Minibinder mutations against an Actinomycetota single-stranded DNA-binding protein

Target, single-stranded DNA-binding protein from Actinomycetota: MSDESEPNPGMNVSVLAGPCSAPPEVRELESGRRLATLAVRVPSTNGRATSVPVTVWEPPAWVETLGAGDPVVVVGRVHRRFFRTATGATGARVEVESEVIAKGGDRRRREALRRRAEGALDALE

Starting minibinder: MKFSVSMQILFLYDKDGKLEIVFVPYNKKSKKEIKYKFTAKAGDGLGPELLDIMRELVDEFFEILEEEEEEEQ

Co-folded model of the target and the binder:
């Protein structure tokens, strides 16, 4: 296993669904790894819709063909970034690193996402 | 296909060890928004009752998606 797992005793799971705001941006890093970044529209805790950045490492081809309005469902790890607003208040933004992603309407992959979300909760027992 | 709903669930320990559970479904047709936010202590905030709530939220999330897909037009 090449991945180093640094255990965090906490939980970090996000499940989201919504349309893409735009086509994904795809990058190839100098290491040769590929990364797609999606913007997925979801409601925020303050009631306004927002676009959540979702990253997909080694994106499958169907991800690269997504366009604005295409629905996706994601299970992943969430990162909350804090920043200062123009008025000096503290704001927060949610960003997600995808573990499993499906296009909306893909029942087979949706079942895999459900199992992944359930598995994450079961691991906490 | 276009969703009439969008939603997210967060299950997150922050760096201070506080568990935050947030579920925000939005249904464009009903214009109704439901928010849940729970706070629990790290280490014993995941008793059976809290885990049951989290499972119910995941079930509701996927039930909403399934209903949306059954209304395909």
């Amino acid at each position: 296993m090449s991945d180093e797992s640094e255990p965090n005793p906490g939980m970090n799971v996000s499940v989201l669904a919504g349309p893409c705001s735009a086509p994904p941006e795809v990058r190839e890093l100098e290491s040769g790894r590929r990364l797609a970044t999606l913007a997925v529209r979801v409601p925020s805790t303050n009631g306004r819709a927002t676009s959540v950045p979702v990253t997909v490492w080694e994106p499958p081809a169907w991800v690269e063909t997504l366009g604005a309005g295409d629905p996706v469902v994601v299970v992943g790890r969430v990162h909350r970034r804090f920043f200062r607003t123009a008025t000096g208040a503290t704001g927060a933004r949610v960003e997600v690193e995808s573990e499993v992603i499906a296009k909306g309407g893909d029942r087979r992959r949706r079942e895999a996402l459900r199992r992944r979300a359930e598995g994450a909760l079961d691991a906490l027992e | 296909m276009k969703f009439s709903v969008s939603m997210q669930i967060l299950f997150l320990y922050d760096k201070d060890g506080k568990l935050e559970i947030v579920f925000v479904p939005y249904n464009k047709k009903s214009k109704k928004e439901i928010k849940y936010k729970f706070t629990a202590k790290a280490g014993d905030g995941l008793g059976p009752e809290l885990l049951d709530i989290m499972r119910e939220l995941v079930d509701e999330f996927f039930e909403i998606l399934e209903e949306e897909e059954e209304e395909e037009q």

None of these binders was made or assayed; all structures and binding effects are predictions.

1. F11→H with E20→D made predicted binding weaker. In the binder's first strand, F11 had packed against target M11, V13 and L121, while E20 in its second strand had formed a salt bridge with target R80. The variant could not be placed reliably. A polar histidine probably suited that greasy patch poorly, though the shorter acid may also have mattered.

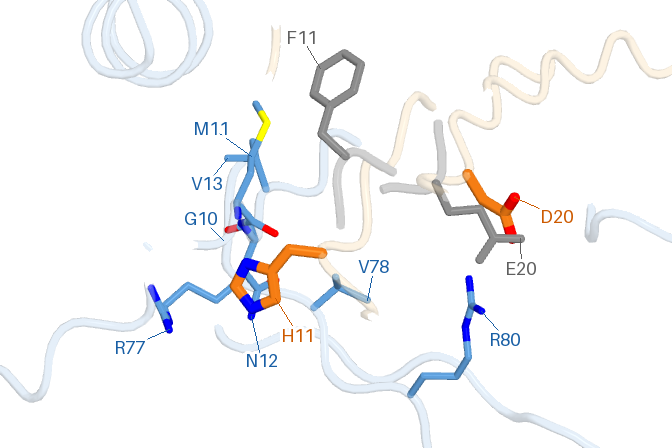
F11→H and E20→D overlaid on the earlier pose near target M11, V13 and R80, with old side chains gray, new ones orange and target residues blue. These views use one predicted model apiece and draw its polar contacts as dashes; only those that persist from model to model count as bonds in the text.

2. I'd call L10→M, Y26→L and V58→A together a heavy loser for predicted binding. Binder L10 had rested on target V78, second-strand Y26 had grazed target P43, and helical V58 had just reached target A117, E118 and L121. No dependable complex emerged. Alanine may have left a gap between the helices, but I couldn't separate the mutations.

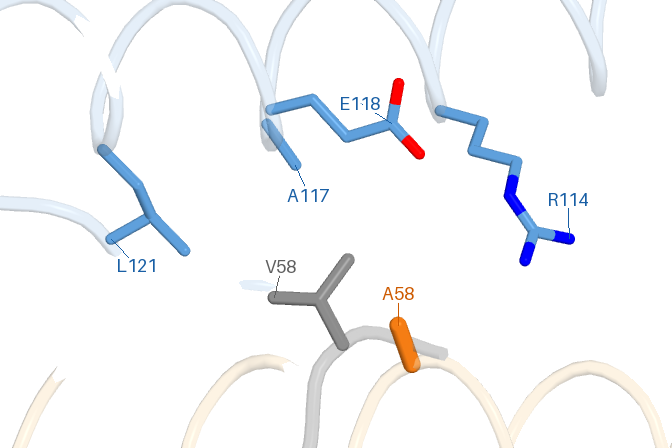
V58→A overlaid on the earlier pose beside target A117, E118 and L121.

3. Predicted binding after I9→Y, L10→M and F11→L: reduced, tentatively. All lay in the binder's first strand, where I9 and F11 had paired backbone to backbone with target V15 and V13. The new binding geometry was uncertain, so disturbed packing around that pairing was only my guess. The starting design remained the current lead.

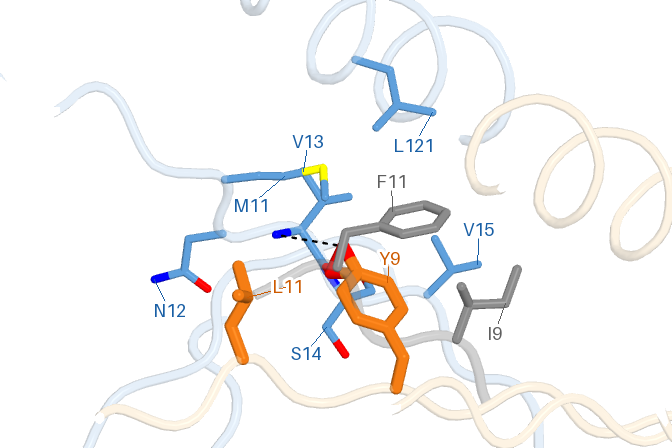
I9→Y and F11→L with target M11, V13, V15 and L121.

4. Applied to the current lead, M1→S, F3→M and I9→L strongly favored predicted binding, and all were carried forward. In the binder's N-terminal loop, S1 merely brushed target G69, and M3 lay against target G18 and P71, where phenylalanine had covered P71, V73 and G104. Binder L9 lost a backbone hydrogen bond to target S14 but kept its pairing with V15 and now packed against it too. Binder L10 gained contact with target S14. Better-fitting hydrophobic shapes seemed a likely cause, though no mutation was tested alone.

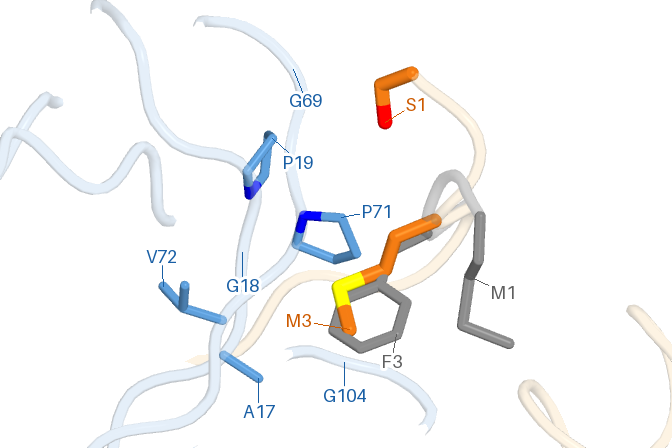
F3→M and M1→S near target G18, G69, P71 and G104.

5. Logged M7→A, Y13→L and E69→D. Predicted affinity: about maintained, so the current lead stayed. Binder A7 and L13 preserved the backbone pairing with target A17 and M11, and L13 still covered target G10 and M11, suggesting some side-chain freedom there. On the binder helix, D69 kept the salt bridge to target R110 and traded contact with target G105 for a bridge to R107.

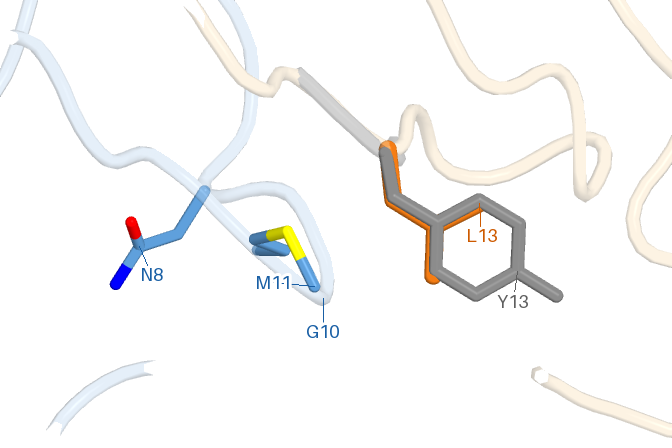
Y13→L beside target N8, G10 and M11.

6. Q8→R, L12→V and L65→G made computed binding much weaker. In the binder's first strand, Q8 had nestled against target L16 and V42 while hydrogen bonding to the backbone of target P43, and L12 had touched target N12. Binder L65 had met target V73 and R110. The variant had no trustworthy placement. Arginine may have been too long and charged for its site, and glycine both removes packing and tends to loosen helices.

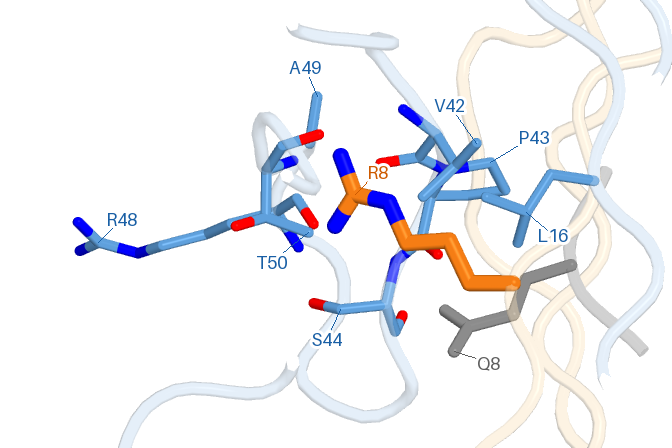
Q8→R overlaid on the earlier pose among target L16, V42 and P43.

7. I'd call L10→Y, R55→E and L65→F a big loser for modelled binding. On the binder helix, R55 had formed salt bridges with target D122 and E125, so glutamate would be expected to meet repulsion. The new rings might also have crowded target S14 and V78 at binder position 10, or target V73 and R110 at position 65. Without a credible complex, these stayed inferences.

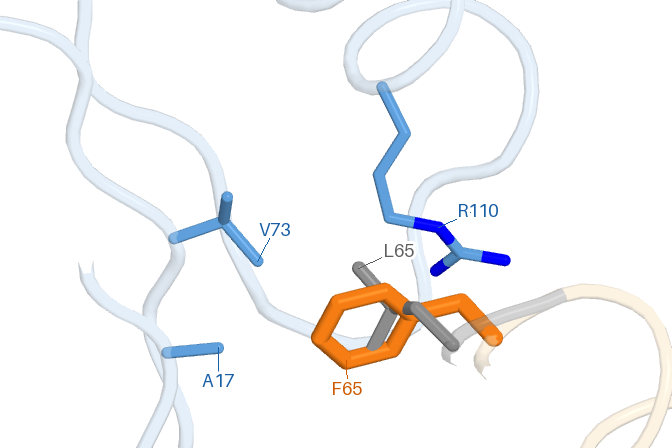
L65→F with target A17, V73 and R110.

8. Computed binding after Q8→I, K35→H and L51→K: sharply reduced. Binder I8 still packed against target L16 and V42 but could not hydrogen bond to target P43. In the binder's third strand, H35 lost lysine's hold on target T45, while helical K51 gained packing and a hydrogen bond at target L124. The missing polar anchors offered a plausible explanation, though contacts elsewhere slipped as well.

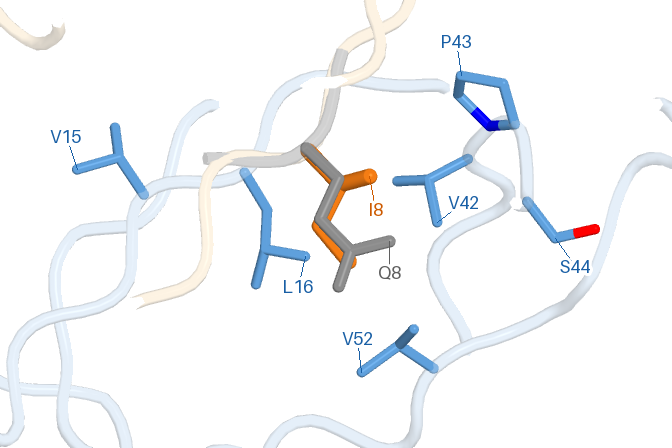
Q8→I among target L16, V42 and P43.

9. Applied to the current lead, Q8→A and V24→A strongly disfavored predicted binding. Binder A8 reached only target V42, giving up L16 and the hydrogen bond to P43. In the binder's second strand, A24 kept target P43 but lost S44 and T45. Both truncations thinned the packing on the same stretch of target, which probably needed fuller side chains.

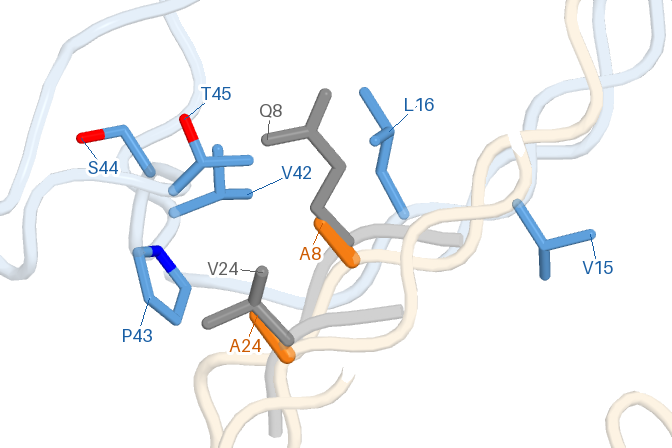
Q8→A and V24→A facing target L16, V42, P43 and T45.

10. Logged D16→K, E33→K and E70→V. Expected affinity: essentially maintained, and the mutations were not kept. Binder loop residue D16 had no lasting contact, third-strand E33 had skimmed target P43 and G47, and helical E70 had skimmed target R107. None of the replacements engaged the target steadily, which probably explained why so large a charge shift mattered so little.

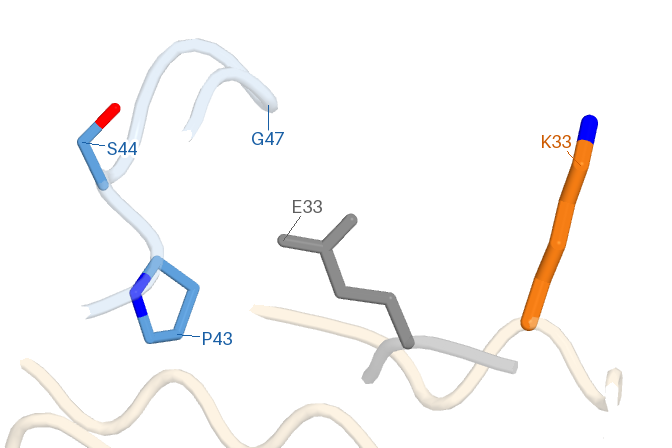
E33→K near target P43, S44 and G47.

11. S6→T, V58→I and E69→D made predicted binding stronger, and this variant became the current lead. In the binder's first strand, T6 settled onto target G18. On its helix, the larger I58 extended packing from target A117 to E118 and L121, and both D69 and the unmutated E66 formed salt bridges with target R107 and R110. Since E69→D had also appeared in neutral variant 5, I suspected the added packing, without being able to isolate it.

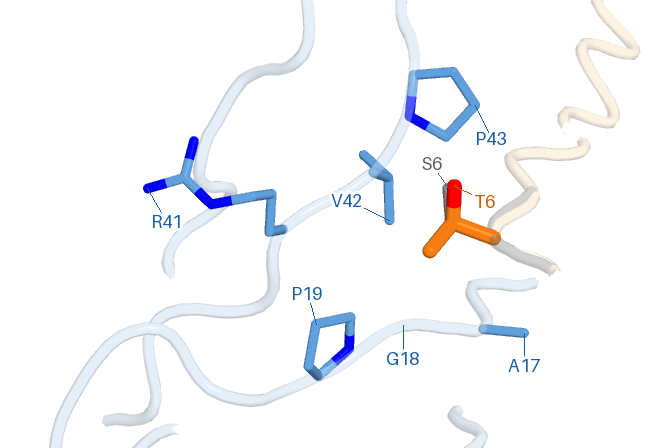
S6→T beside target A17, G18 and R41.

12. I'd call Q8→W, M54→V and F62→N a severe loser for computed binding. On the binder helix, M54 had covered target M11 and L121, and F62 had sat among target V15, R110, L113 and R114. No convincing arrangement was found for the variant. Small, polar asparagine probably could not replace a ring lying against hydrophobic residues and arginine stems, and tryptophan may have overfilled the site of binder Q8.

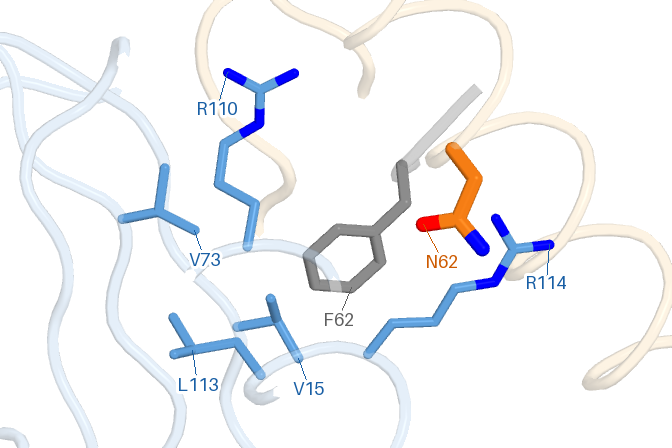
F62→N overlaid on the earlier pose among target V15, R110, L113 and R114.

13. Modelled binding after K15→S and G43→P: improved, tentatively, and both mutations joined the current lead. In the binder's loops, K15 had hardly reached target N8 and G43 had made no steady contact. Afterwards both positions formed backbone hydrogen bonds with N8, perhaps because the loops sat differently, with proline adding rigidity. Binder V22 gained packing on target T45, while the bridge from binder E20 to target R80 disappeared, suggesting it was dispensable.

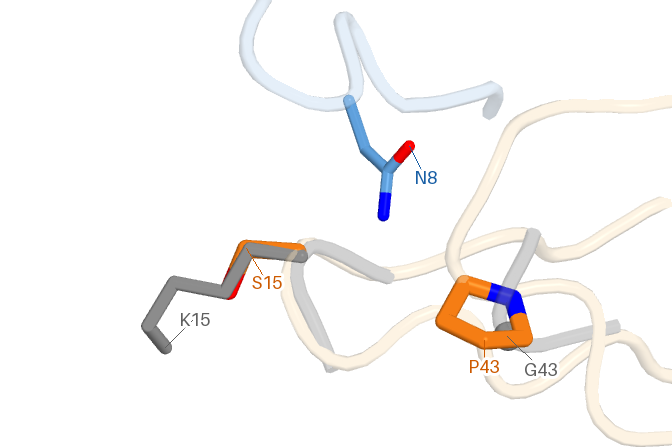
Binder K15→S and G43→P with target N8.

14. Applied to the current lead, V22→G, G45→D and M54→K heavily disfavored expected binding. In the binder's second strand, G22 nearly lost touch with target T45, and loop position 45 still made no steady contact. Binder K54 reached target M11 and L121 as methionine had, but putting a charge beside them was probably costly. Binder S15 also lost its bond to target N8, and binder R55 its bridge to target E125.

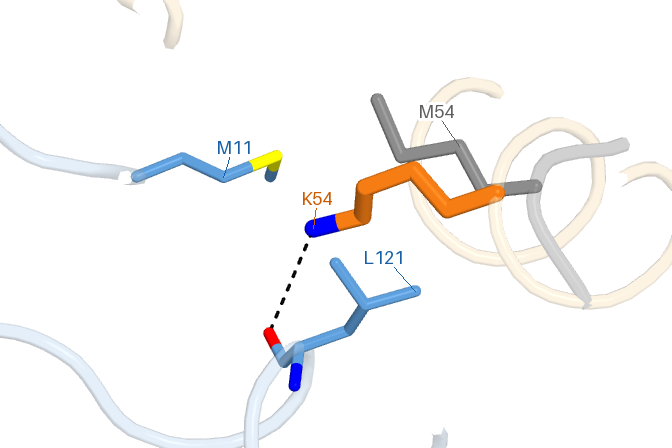
M54→K against target M11 and L121.

15. Logged L12→A and L51→E. Predicted affinity: greatly worsened. Binder A12 only grazed target N12, where leucine had packed, and neighboring binder Y13 lost its backbone pairing with target M11. On the binder helix, E51 gave up leucine's contact with target E125, plausibly through repulsion between the acids. The links from binder R55 to target E125 and from binder S15 to target N8 went too.

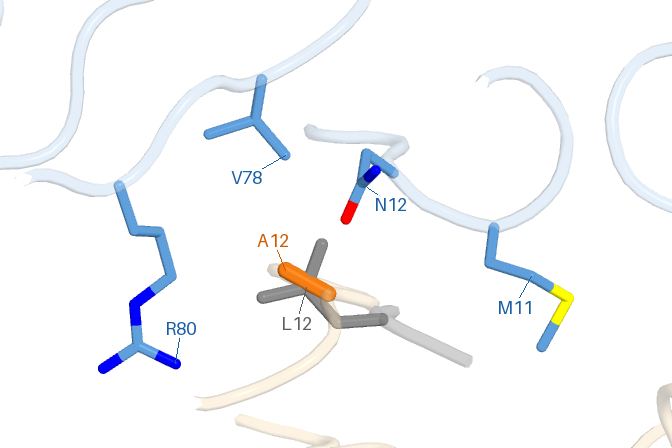
L12→A near target M11, N12 and V78.

16. L12→I, F62→L and L65→V made modelled binding weaker. Binder I12 kept target N12 and added V78, and binder V65 retained target V73 and R110. The conspicuous change was at binder position 62, where phenylalanine had spanned target V15, V73, R110, L113 and R114 but leucine held only R114. An underfilled pocket was my best reading, although binder V22 and V24 also came off target T45.

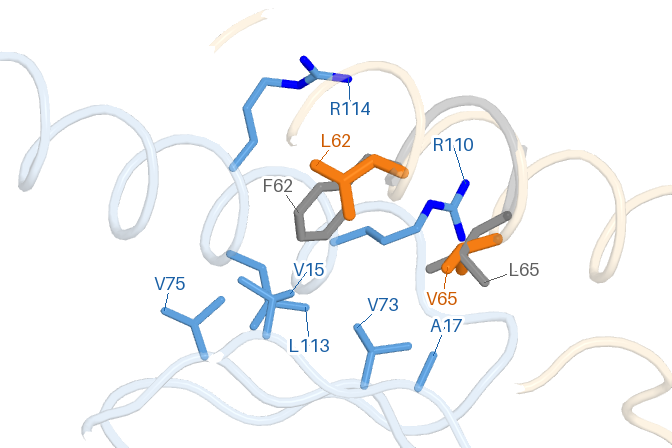
F62→L and L65→V with target V15, V73, R110, L113 and R114.

17. I'd call V5→I, A42→S and L46→R a major loser for predicted binding. In the binder's first strand, I5 lost a faint touch on target A17. Among its loop residues, position 42 still had no steady contact, and R46 brushed only target L124, where leucine had also brushed M11. Binder S15 lost its bond to target N8, but the contacts did not really explain so large a drop.

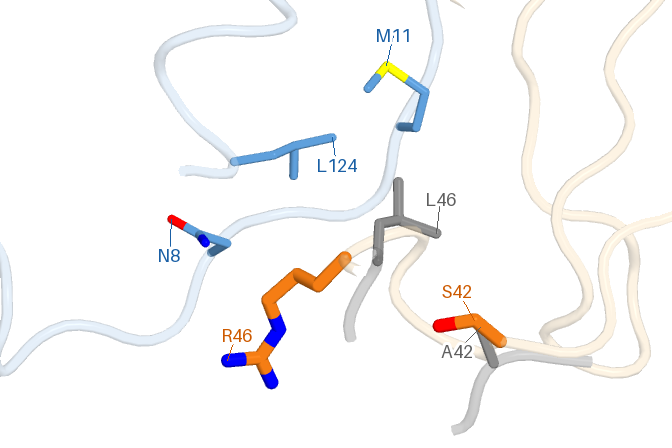
L46→R and A42→S near target N8, M11 and L124.

The best design overall was variant 13, predicted to bind far better than the start and modelled with a confident interface. It carried M1→S, F3→M, S6→T, I9→L, K15→S, G43→P, V58→I and E69→D.

Final sequence: SKMSVTMQLLFLYDSDGKLEIVFVPYNKKSKKEIKYKFTAKAPDGLGPELLDIMRELIDEFFEILEEEDEEEQ

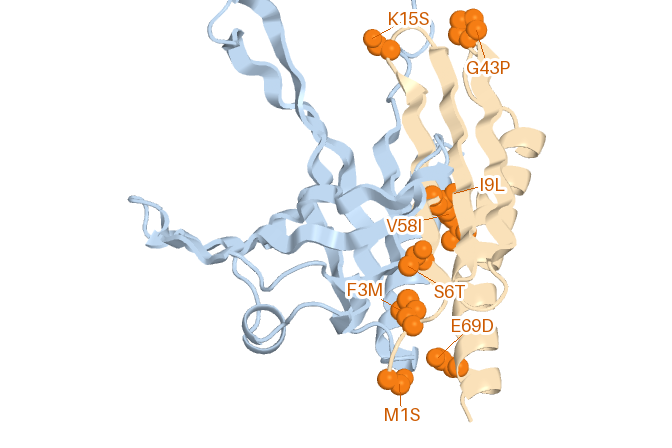
The whole final complex, with the target pale blue, the binder pale orange and side chains that differ from the start as orange spheres.

The predictions favored a binder strand whose positions 7, 9, 11 and 13 paired with the backbone of target A17, V15, V13 and M11. Along it they favored hydrophobic L9, L10, F11 and L12, with apparent latitude at 7 and 13. Binder Q8 both packed and hydrogen bonded to target P43, and every variant replacing it fared much worse. Around the strand, the favored design set M3 and T6 against target G18, V22 and V24 against target T45, and its loops within hydrogen-bonding reach of target N8.

On the binder helix, the predictions favored substantial nonpolar side chains: M54 and I58 against target L121, the ring of F62 between target V15 and L113, and L65 against target V73. Complementary charges flanked them, with binder R55 facing target D122 and E125, and binder E66 and D69 facing target R107 and R110.

They disfavored variants that put polar or charged groups at binder positions 11, 54 or 62, placed acids at 51 or 55, or cut packing residues at 8, 12, 22, 24, 58 or 65 down to alanine or glycine. Because every variant combined mutations, each single-position preference remains an inference.